Engineer: The target is the gamma-glutamylcyclotransferase AIG2-like domain-containing protein from Aminobacterium mobile.

Target sequence: MIVYFAYGSNLDKEQMQNRCPSSCFLCKALLENYKLAFTRKSTKRGGGVADIVESVGSRVWGVVYQLDERELELLDKREGYDPNRKKNMEKNCYIRKELTVCMDGYERKQIMAYAYQVQEPSSSHIPPSRKYLNQIISAAEFWGIDPEYIEELKSISVSCD

Starting minibinder: NIDYKNVTLEEAKKVLEEIKEQIKELKEKGFSNTEIAKKLEYHIALITNFAARNTGKEADKLIKEFEKVMEEELGFKLPIR

Predicted structure:
């Protein structure tokens, strides 16, 4: 069994269950000194997709799931990460990292979790589609994520249509 | 909106005993560790949220016992620090 921190569309429990049937919610979690950003264009999503970028004093809210370690390969494939790739690393969409997150908020117990970060991030904001951003916002509301953070999500510039 | 209930130390102890009992029963019925974890998702989340929110000697003892049960019975190591 492995621990996974989701901050993008995998906050959507139904989507997460469909991708990784073994996934179980453990807790809300806070990633300190990162900010949420939209740094990679996705043709499938019709806009920018979520990323986490180091930013002192910023934070990213998400949730921690438990899932079967055999499903890690499914998650990697979904994220466009090839763990066996030795050359042409730029072909990865995301890369898997191990991050420490605060369980349920600031100054609480910490847990080590896998997370995905864009391999080749844009330095400029790539607007997400309204549908994609709304999926993230609705999922954050479902989990009862911090209202101030949710208001920040609602202020993110989206692509037209 | 989903919000996991704040439980007392005494309530958390009862939840952990129920988890142990259910793991034993479900294993006897032939469920896999993954299936058992899924069936107990709510009870497990109550303990993980208790662990996040509570400190102290008795709370730490319960959390260590929970971590041991999860690892030994379900093969899940919780990397809580």
């Amino acid at each position: 069994m492995i621990v996974y921190f989701a901050y993008g569309s995998n906050l959507d429990k139904e989507q997460m269950q469909n991708r990784c049937p073994s996934s179980c919610f453990l807790c809300k979690a806070l990633l300190e000194n990162y900010k949420l950003a939209f740094t990679r264009k996705s043709t499938k999503r019709g806009g920018g997709v979520a990323d986490i970028v180091e930013s002192v004093g910023s934070r990213v809210w998400g949730v921690v799931y438990q899932l079967d370690e055999r499903e890690l390969e499914l998650l990697d494939k979904r994220e466009g990460y090839d763990p066996n790739r030795k050359k042409n690393m730029e072909k990865n969409c995301y890369i898997r990292k191990e991050l420490t997150v605060c369980m349920d908020g600031y100054e609480r117990k910490q847990i080590m979790a896998y997370a995905y970060q864009v391999q080749e991030p844009s330095s400029s904001h790539i607007p997400p589609s309204r549908k994609y951003l709304n999926q993230i916002i609705s999922a954050a509301e479902f989990w009862g994520i911090d209202p101030e953070y949710i208001e920040e999500l609602k202020s993110i510039s989206v692509s037209c249509d | 909106n989903i919000d996991y209930k704040n439980v007392t130390l005494e309530e958390a102890k009862k939840v952990l005993e129920e988890i142990k009992e259910q793991i034993k029963e479900l294993k006897e019925k032939g469920f896999s560790n993954t299936e058992i974890a899924k069936k107990l998702e709510y009870h497990i989340a109550l303990i993980t949220n208790f662990a996040a929110r509570n400190t102290g000697k008795e709370a730490d003892k319960l959390i260590k016992e929970f971590e041991k049960v999860m690892e030994e019975e379900l093969g899940f190591k919780l990397p809580i620090r």

All structures and outcomes here come from computer prediction, and none from measurement.

What does E21K+P79R+R81Q do in the first round?

Analyst: It ranks higher and becomes the parent. Binder position 21, in the first helix, has no lasting target contact either way. In the tail, Pro79 rests against the target's Ile111, whereas Arg79 only grazes it and Gln110. Gln81 keeps the backbone hydrogen bond to target Gln110 but loses the arginine's contact with Met112. Elsewhere, binder Asn49 loses its bond to target Leu26, while binder Ala52 and Arg53 gain hydrogen bonds to the backbone of the target loop at Asp104, Tyr106 and Glu107. That closer fit may explain the gain, but no single change can be credited.

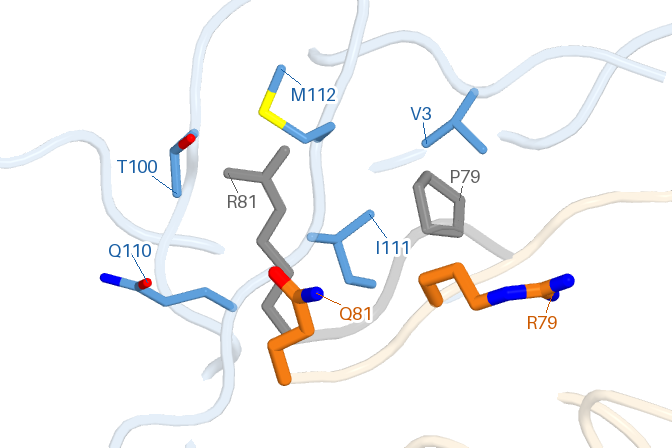
R81Q and P79R near target Gln110, Ile111 and Met112, with old side chains gray, new ones orange and target residues blue. Here and below, any dashes link polar atoms that lie close in one sampled model; the discussion ignores those that don't recur across predictions.

Engineer: What about A52L, in the second helix?

Analyst: It ranks far lower, and no reliable bound arrangement emerges. The parent's Ala52 sits against target Met103 while its backbone bonds to Tyr106 and Glu107. So close an approach probably leaves no room for leucine.

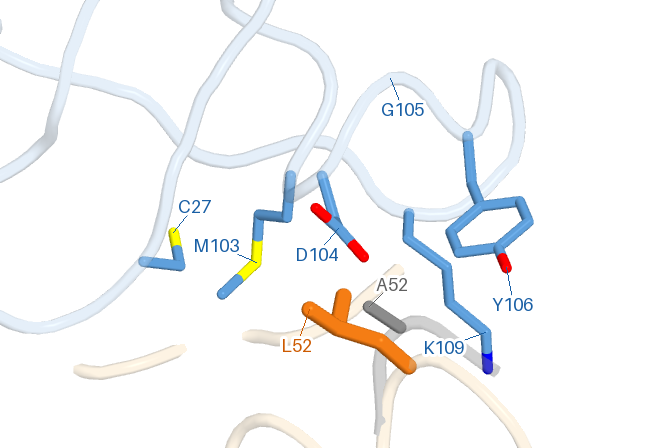
A52L beside target Met103, Asp104, Gly105 and Tyr106.

Engineer: And T48M, a turn earlier in that helix?

Analyst: That is predicted to strengthen binding, and it is carried forward. Thr48 touches target Leu26 and hydrogen-bonds to its backbone. Methionine gives up the bond but reaches across Leu26, Cys27 and Met103, and a flexible, nonpolar chain plausibly suits that greasy patch better. The gain comes even though binder Ile2 loses its hold on target Phe142 and Trp143.

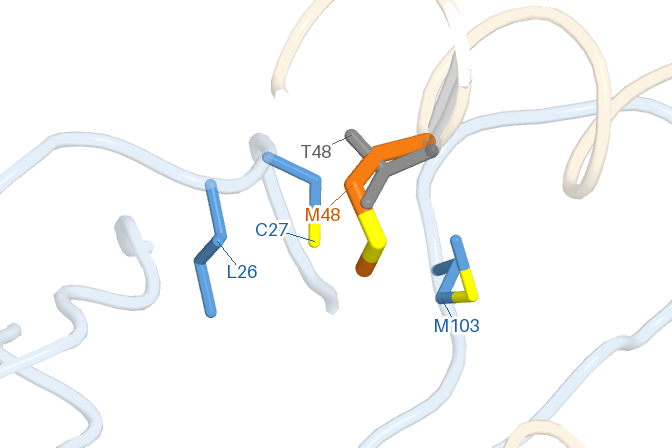
T48M with target Leu26, Cys27 and Met103.

Engineer: How does M48W+A52K+R53K fare?

Analyst: Far lower than the parent, with no trustworthy complex to inspect. The changes replace Met48 on the nonpolar patch, the snug Ala52, and Arg53, which forms a salt bridge with target Asp104. Crowding at 52 would fit the leucine result, but this round cannot separate the three.

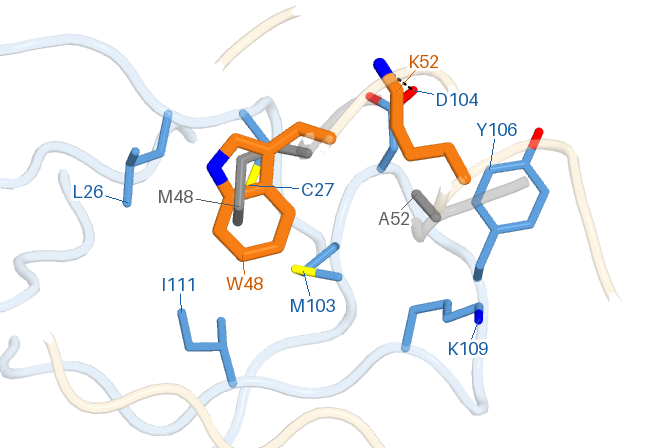
A52K and M48W near target Leu26, Cys27, Met103 and Tyr106.

Engineer: What happens with K38G+R53M, both in the second helix?

Analyst: The ranking holds about level, so the parent stays. Lys38 hydrogen-bonds to target Gln17 and the Pro21 backbone and lies against Cys24, which glycine hardly reaches. Met53 still covers target Gly105 and Tyr106 but loses the arginine's bonds to Asp104. Those polar links seem dispensable, although binder Ile2 regains its contacts with target Phe142 and Trp143, which could mask a cost.

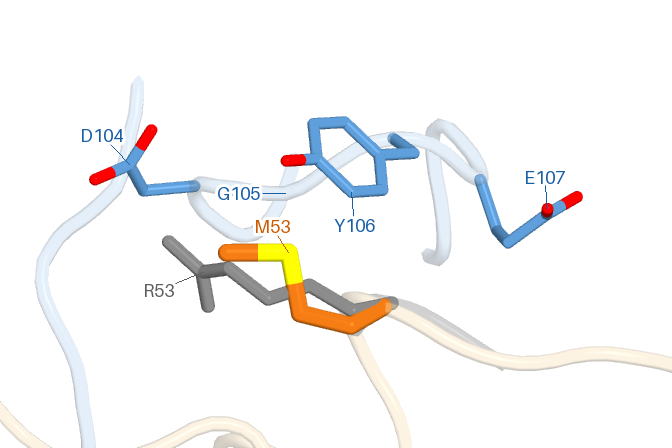
R53M beside target Asp104, Gly105, Tyr106 and Glu107.

Engineer: Where does Y4H+T55I+L74I land?

Analyst: About even with the parent, and it is not kept. Tyr4, near the binder's N-terminus, has no stable contact, and histidine merely brushes target Gly144. In the loop after the second helix, Ile55 leans on target Glu107 as threonine does. In the third helix, either residue at 74 just skims target Met1. Binder Asp3 gains a salt bridge to target Lys28 and binder Arg53 loses contact with Tyr106, with no net effect.

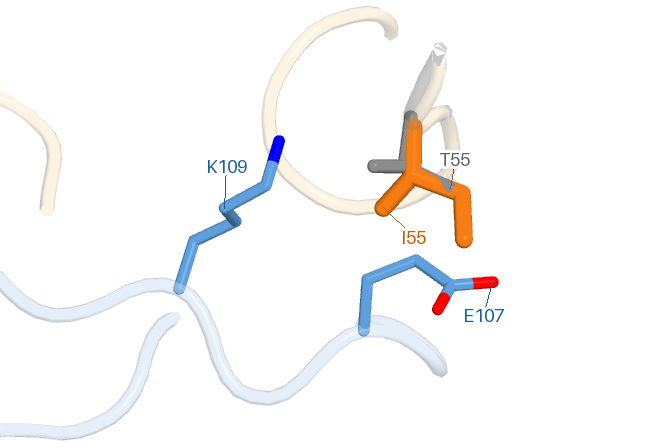
T55I near target Glu107 and Lys109.

Engineer: What of L74M+F76V, where the third helix meets the tail?

Analyst: The pair ranks higher and gives the new parent. Met74, like leucine, only skims target Met1. Phe76 spreads over target Met1, Val3, Leu26 and Gln66, while valine keeps just Met1. However, binder Gly75 gains a backbone hydrogen bond with Met1, and binder Thr34 trades its hydrogen bond to target Asp68 for close contact. Perhaps the smaller side chain lets the backbone settle nearer, though neither change is tested alone.

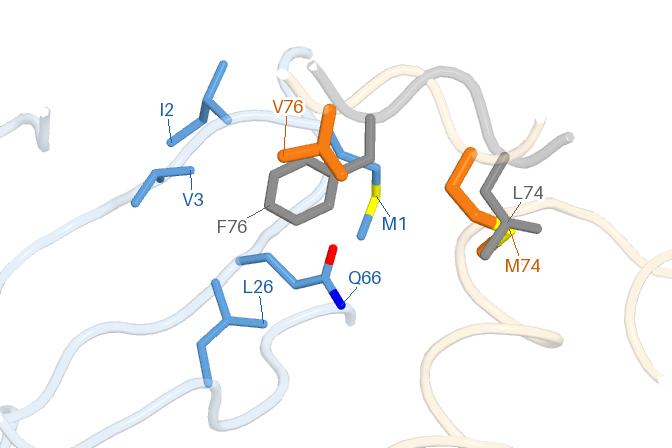
F76V and L74M with target Met1, Val3, Leu26 and Gln66.

Engineer: Does I44T+R79L move the ranking?

Analyst: Not appreciably, so the parent stands. In the second helix, residue 44 lightly touches target Leu26 and Gln66 whether it is isoleucine or threonine. Leu79 is as marginal to target Gln110 and Ile111 as arginine is. Such slight contacts probably make polarity unimportant.

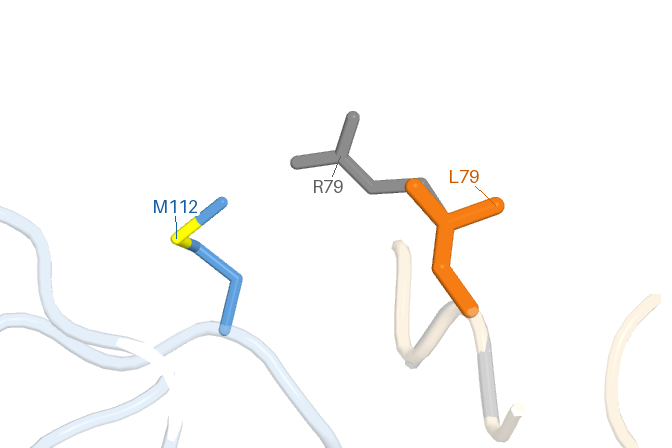
R79L near target Met112.

Engineer: And its neighbour in the tail, with I80T?

Analyst: That is predicted to weaken binding. Ile80 nestles against target Met103 and Lys109, whereas threonine leaves both and lies against Gln110. The shorter, more polar side chain likely cannot cover the methionine and the lysine's hydrocarbon stem.

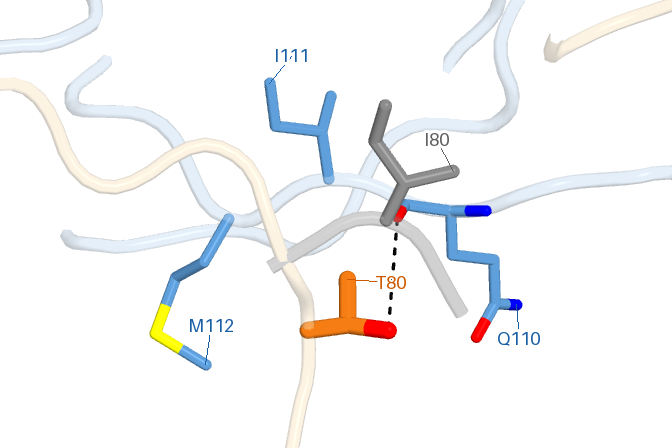
I80T near target Gln110, Ile111 and Met112, with the old binder laid onto the new pose.

Engineer: What does K5I do near the N-terminus?

Analyst: It ranks much the same and is left behind. Lys5 only grazes target Tyr106, and isoleucine finds no lasting partner. Binder Ile2 picks up contact with target Phe25, to no evident benefit.

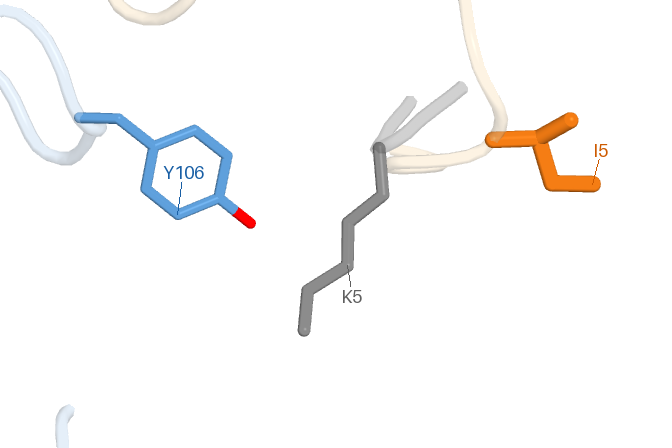
K5I with target Tyr106.

Engineer: Back in the second helix, how about K38W?

Analyst: It ranks lower. In this parent, Lys38 hydrogen-bonds to the backbone of target Pro21 and Ser23 and lies along Ser22 and Cys24. Tryptophan adds packing against Pro21 but drops the Ser23 bond. Further off, binder Thr34 leaves target Asp68, and binder Ala52 loses its backbone bonds to Tyr106 and Glu107. Since glycine is tolerated at 38 in an earlier pair, bulk shifting the helix is a likelier cause than the missing lysine.

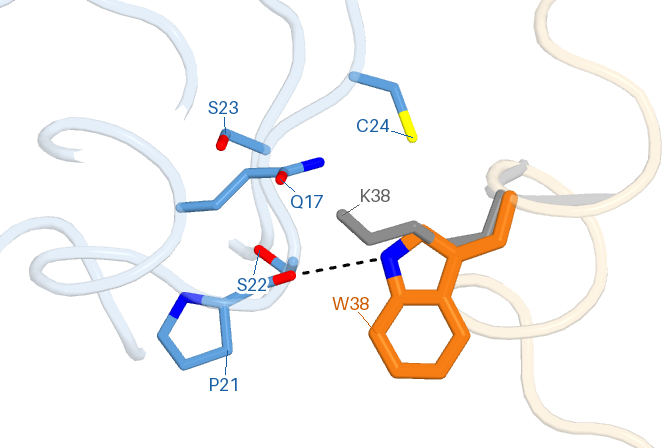
K38W beside target Pro21, Ser22, Ser23 and Cys24.

Engineer: What comes of A52H+I80W?

Analyst: Binding is predicted to weaken greatly, and the binder gets no dependable placement. Both original residues touch target Met103, so the two rings may crowd that area. The histidine fits the pattern at 52, which leaves the effect of Trp80 unknown.

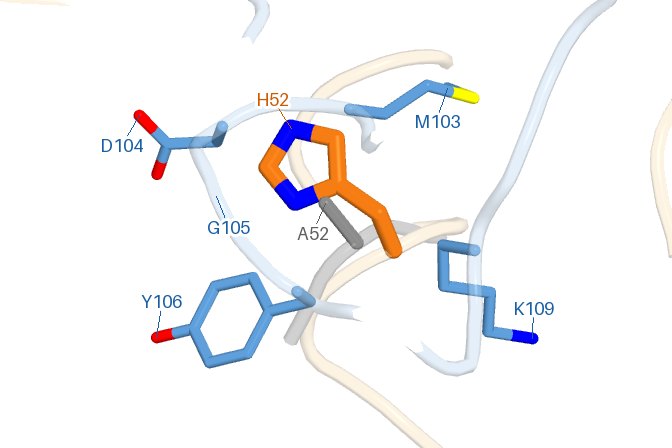
A52H near target Met103, Asp104, Gly105 and Tyr106.

Engineer: And A52D by itself?

Analyst: It ranks lower, though a complex is still predicted. Aspartate keeps the contact with target Met103 and the backbone bond to Glu107, and adds hydrogen bonds to the backbone of Asp104 and Gly105. But it loses the Tyr106 bond and puts a negative charge close to Asp104. Binder Arg53 also loses its bond to that residue's backbone, and binder Ile80 comes off Met103. Repulsion and extra size probably outweigh the new bonds.

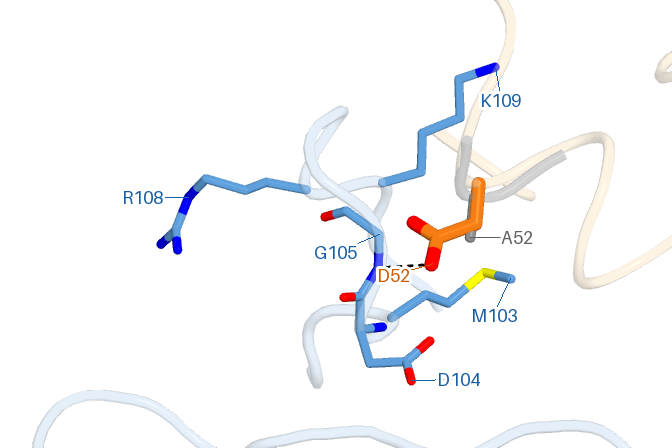
A52D with target Met103, Asp104 and Gly105.

Engineer: How does M48D compare with the parent?

Analyst: It ranks far lower, leaving no credible binding arrangement. Met48 covers target Leu26, Cys27 and Met103. Aspartate is too short to do the same, and burying its charge there would presumably be costly.

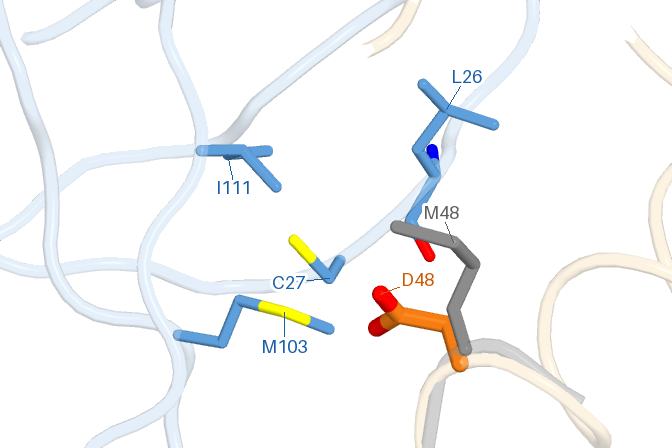
M48D near target Leu26, Cys27 and Met103, with the variant laid onto the earlier design's pose.

Engineer: What about A37G+R79W?

Analyst: The ranking is essentially unchanged, and neither is kept. Ala37, in the second helix, touches target Met1, while glycine has only faint contact with Cys24 and Gln66. Even tryptophan at 79 merely brushes target Gln110 and Ile111. Binder Thr34 and Lys38 lose their links to target Asp68 and Ser23, respectively, without apparent cost.

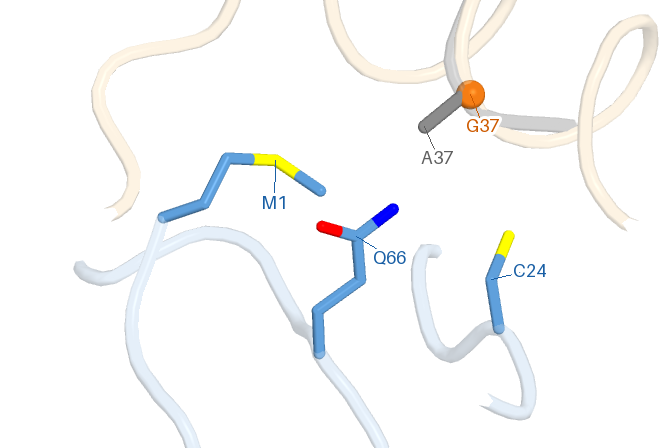
A37G with target Met1, Cys24 and Gln66.

Engineer: And R79V alone?

Analyst: It ranks level with the parent, which stays. Valine skirts target Gln110 and Ile111 as arginine does, suggesting that this side chain contributes little. Binder Tyr4 gains contact with target Phe25, without a change in rank.

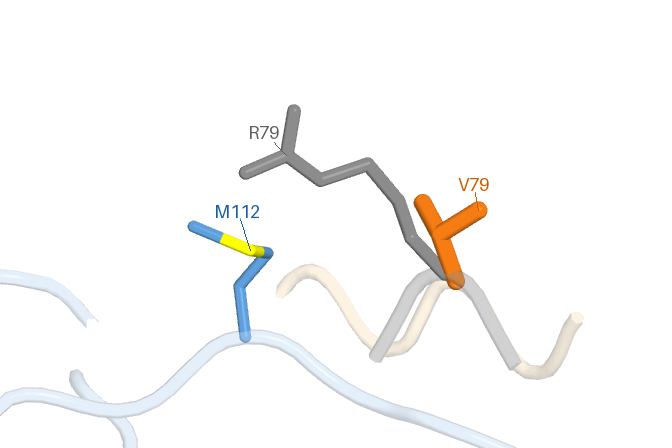
R79V near target Met112.

Engineer: What does T55S do?

Analyst: It is predicted to leave binding about the same. Serine keeps threonine's contact with target Glu107 and adds a hydrogen bond to it. In an exposed loop, that bond may simply replace one with water.

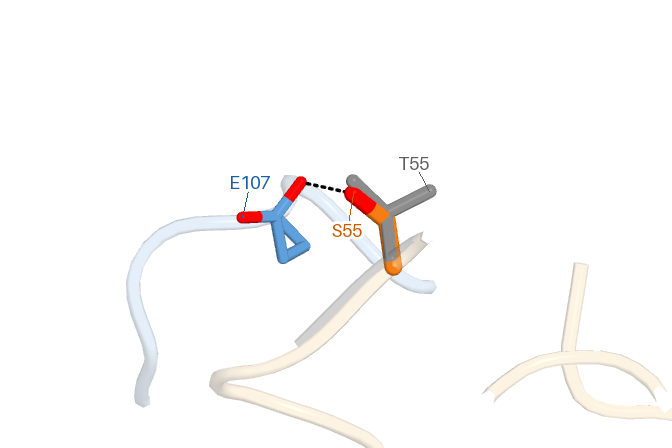
T55S with target Glu107.

Engineer: Which design comes out best overall?

Analyst: The one carrying E21K+T48M+L74M+F76V+P79R+R81Q. It ranks far higher than the start, and its interface is predicted with confidence.

Final sequence: NIDYKNVTLEEAKKVLEEIKKQIKELKEKGFSNTEIAKKLEYHIALIMNFAARNTGKEADKLIKEFEKVMEEEMGVKLRIQ

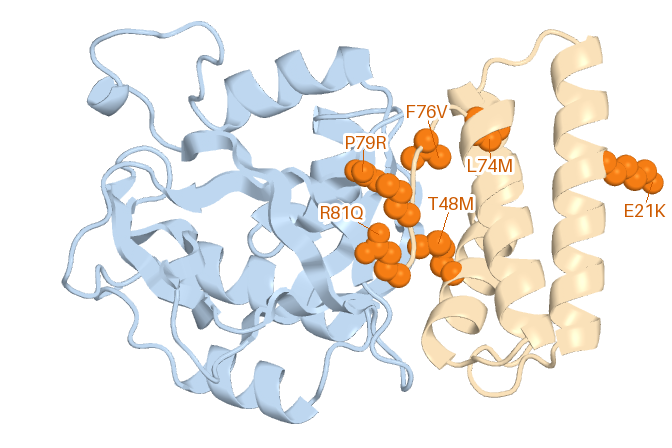
The final complex, with the target pale blue, the binder pale orange and side chains that differ from the start as orange spheres.

Engineer: So what does this target want from a binder?

Analyst: The predictions favor nonpolar cover around target Met103, from binder positions 48, 52 and 80. Position 48 does best with flexible methionine, which also spans target Leu26 and Cys27. Position 52 favors tiny alanine, with its backbone bonded to target Tyr106 and Glu107, and position 80 prefers isoleucine to threonine.

Around that core, binder Glu41 forms a salt bridge with target Lys13 and binder Ala45 rests on Phe25, though neither is varied. Binder Gly75 and Gln81 make backbone bonds to target Met1 and Gln110, and valine at 76, paired with Met74, is favored over phenylalanine. Binder positions 5, 55 and 79 accept the substitutions tried, and the salt bridge from Arg53 appears optional.

The predictions argue against larger residues at 52, aspartate at 48 or 52, a small polar residue at 80, and a bulky ring at 38.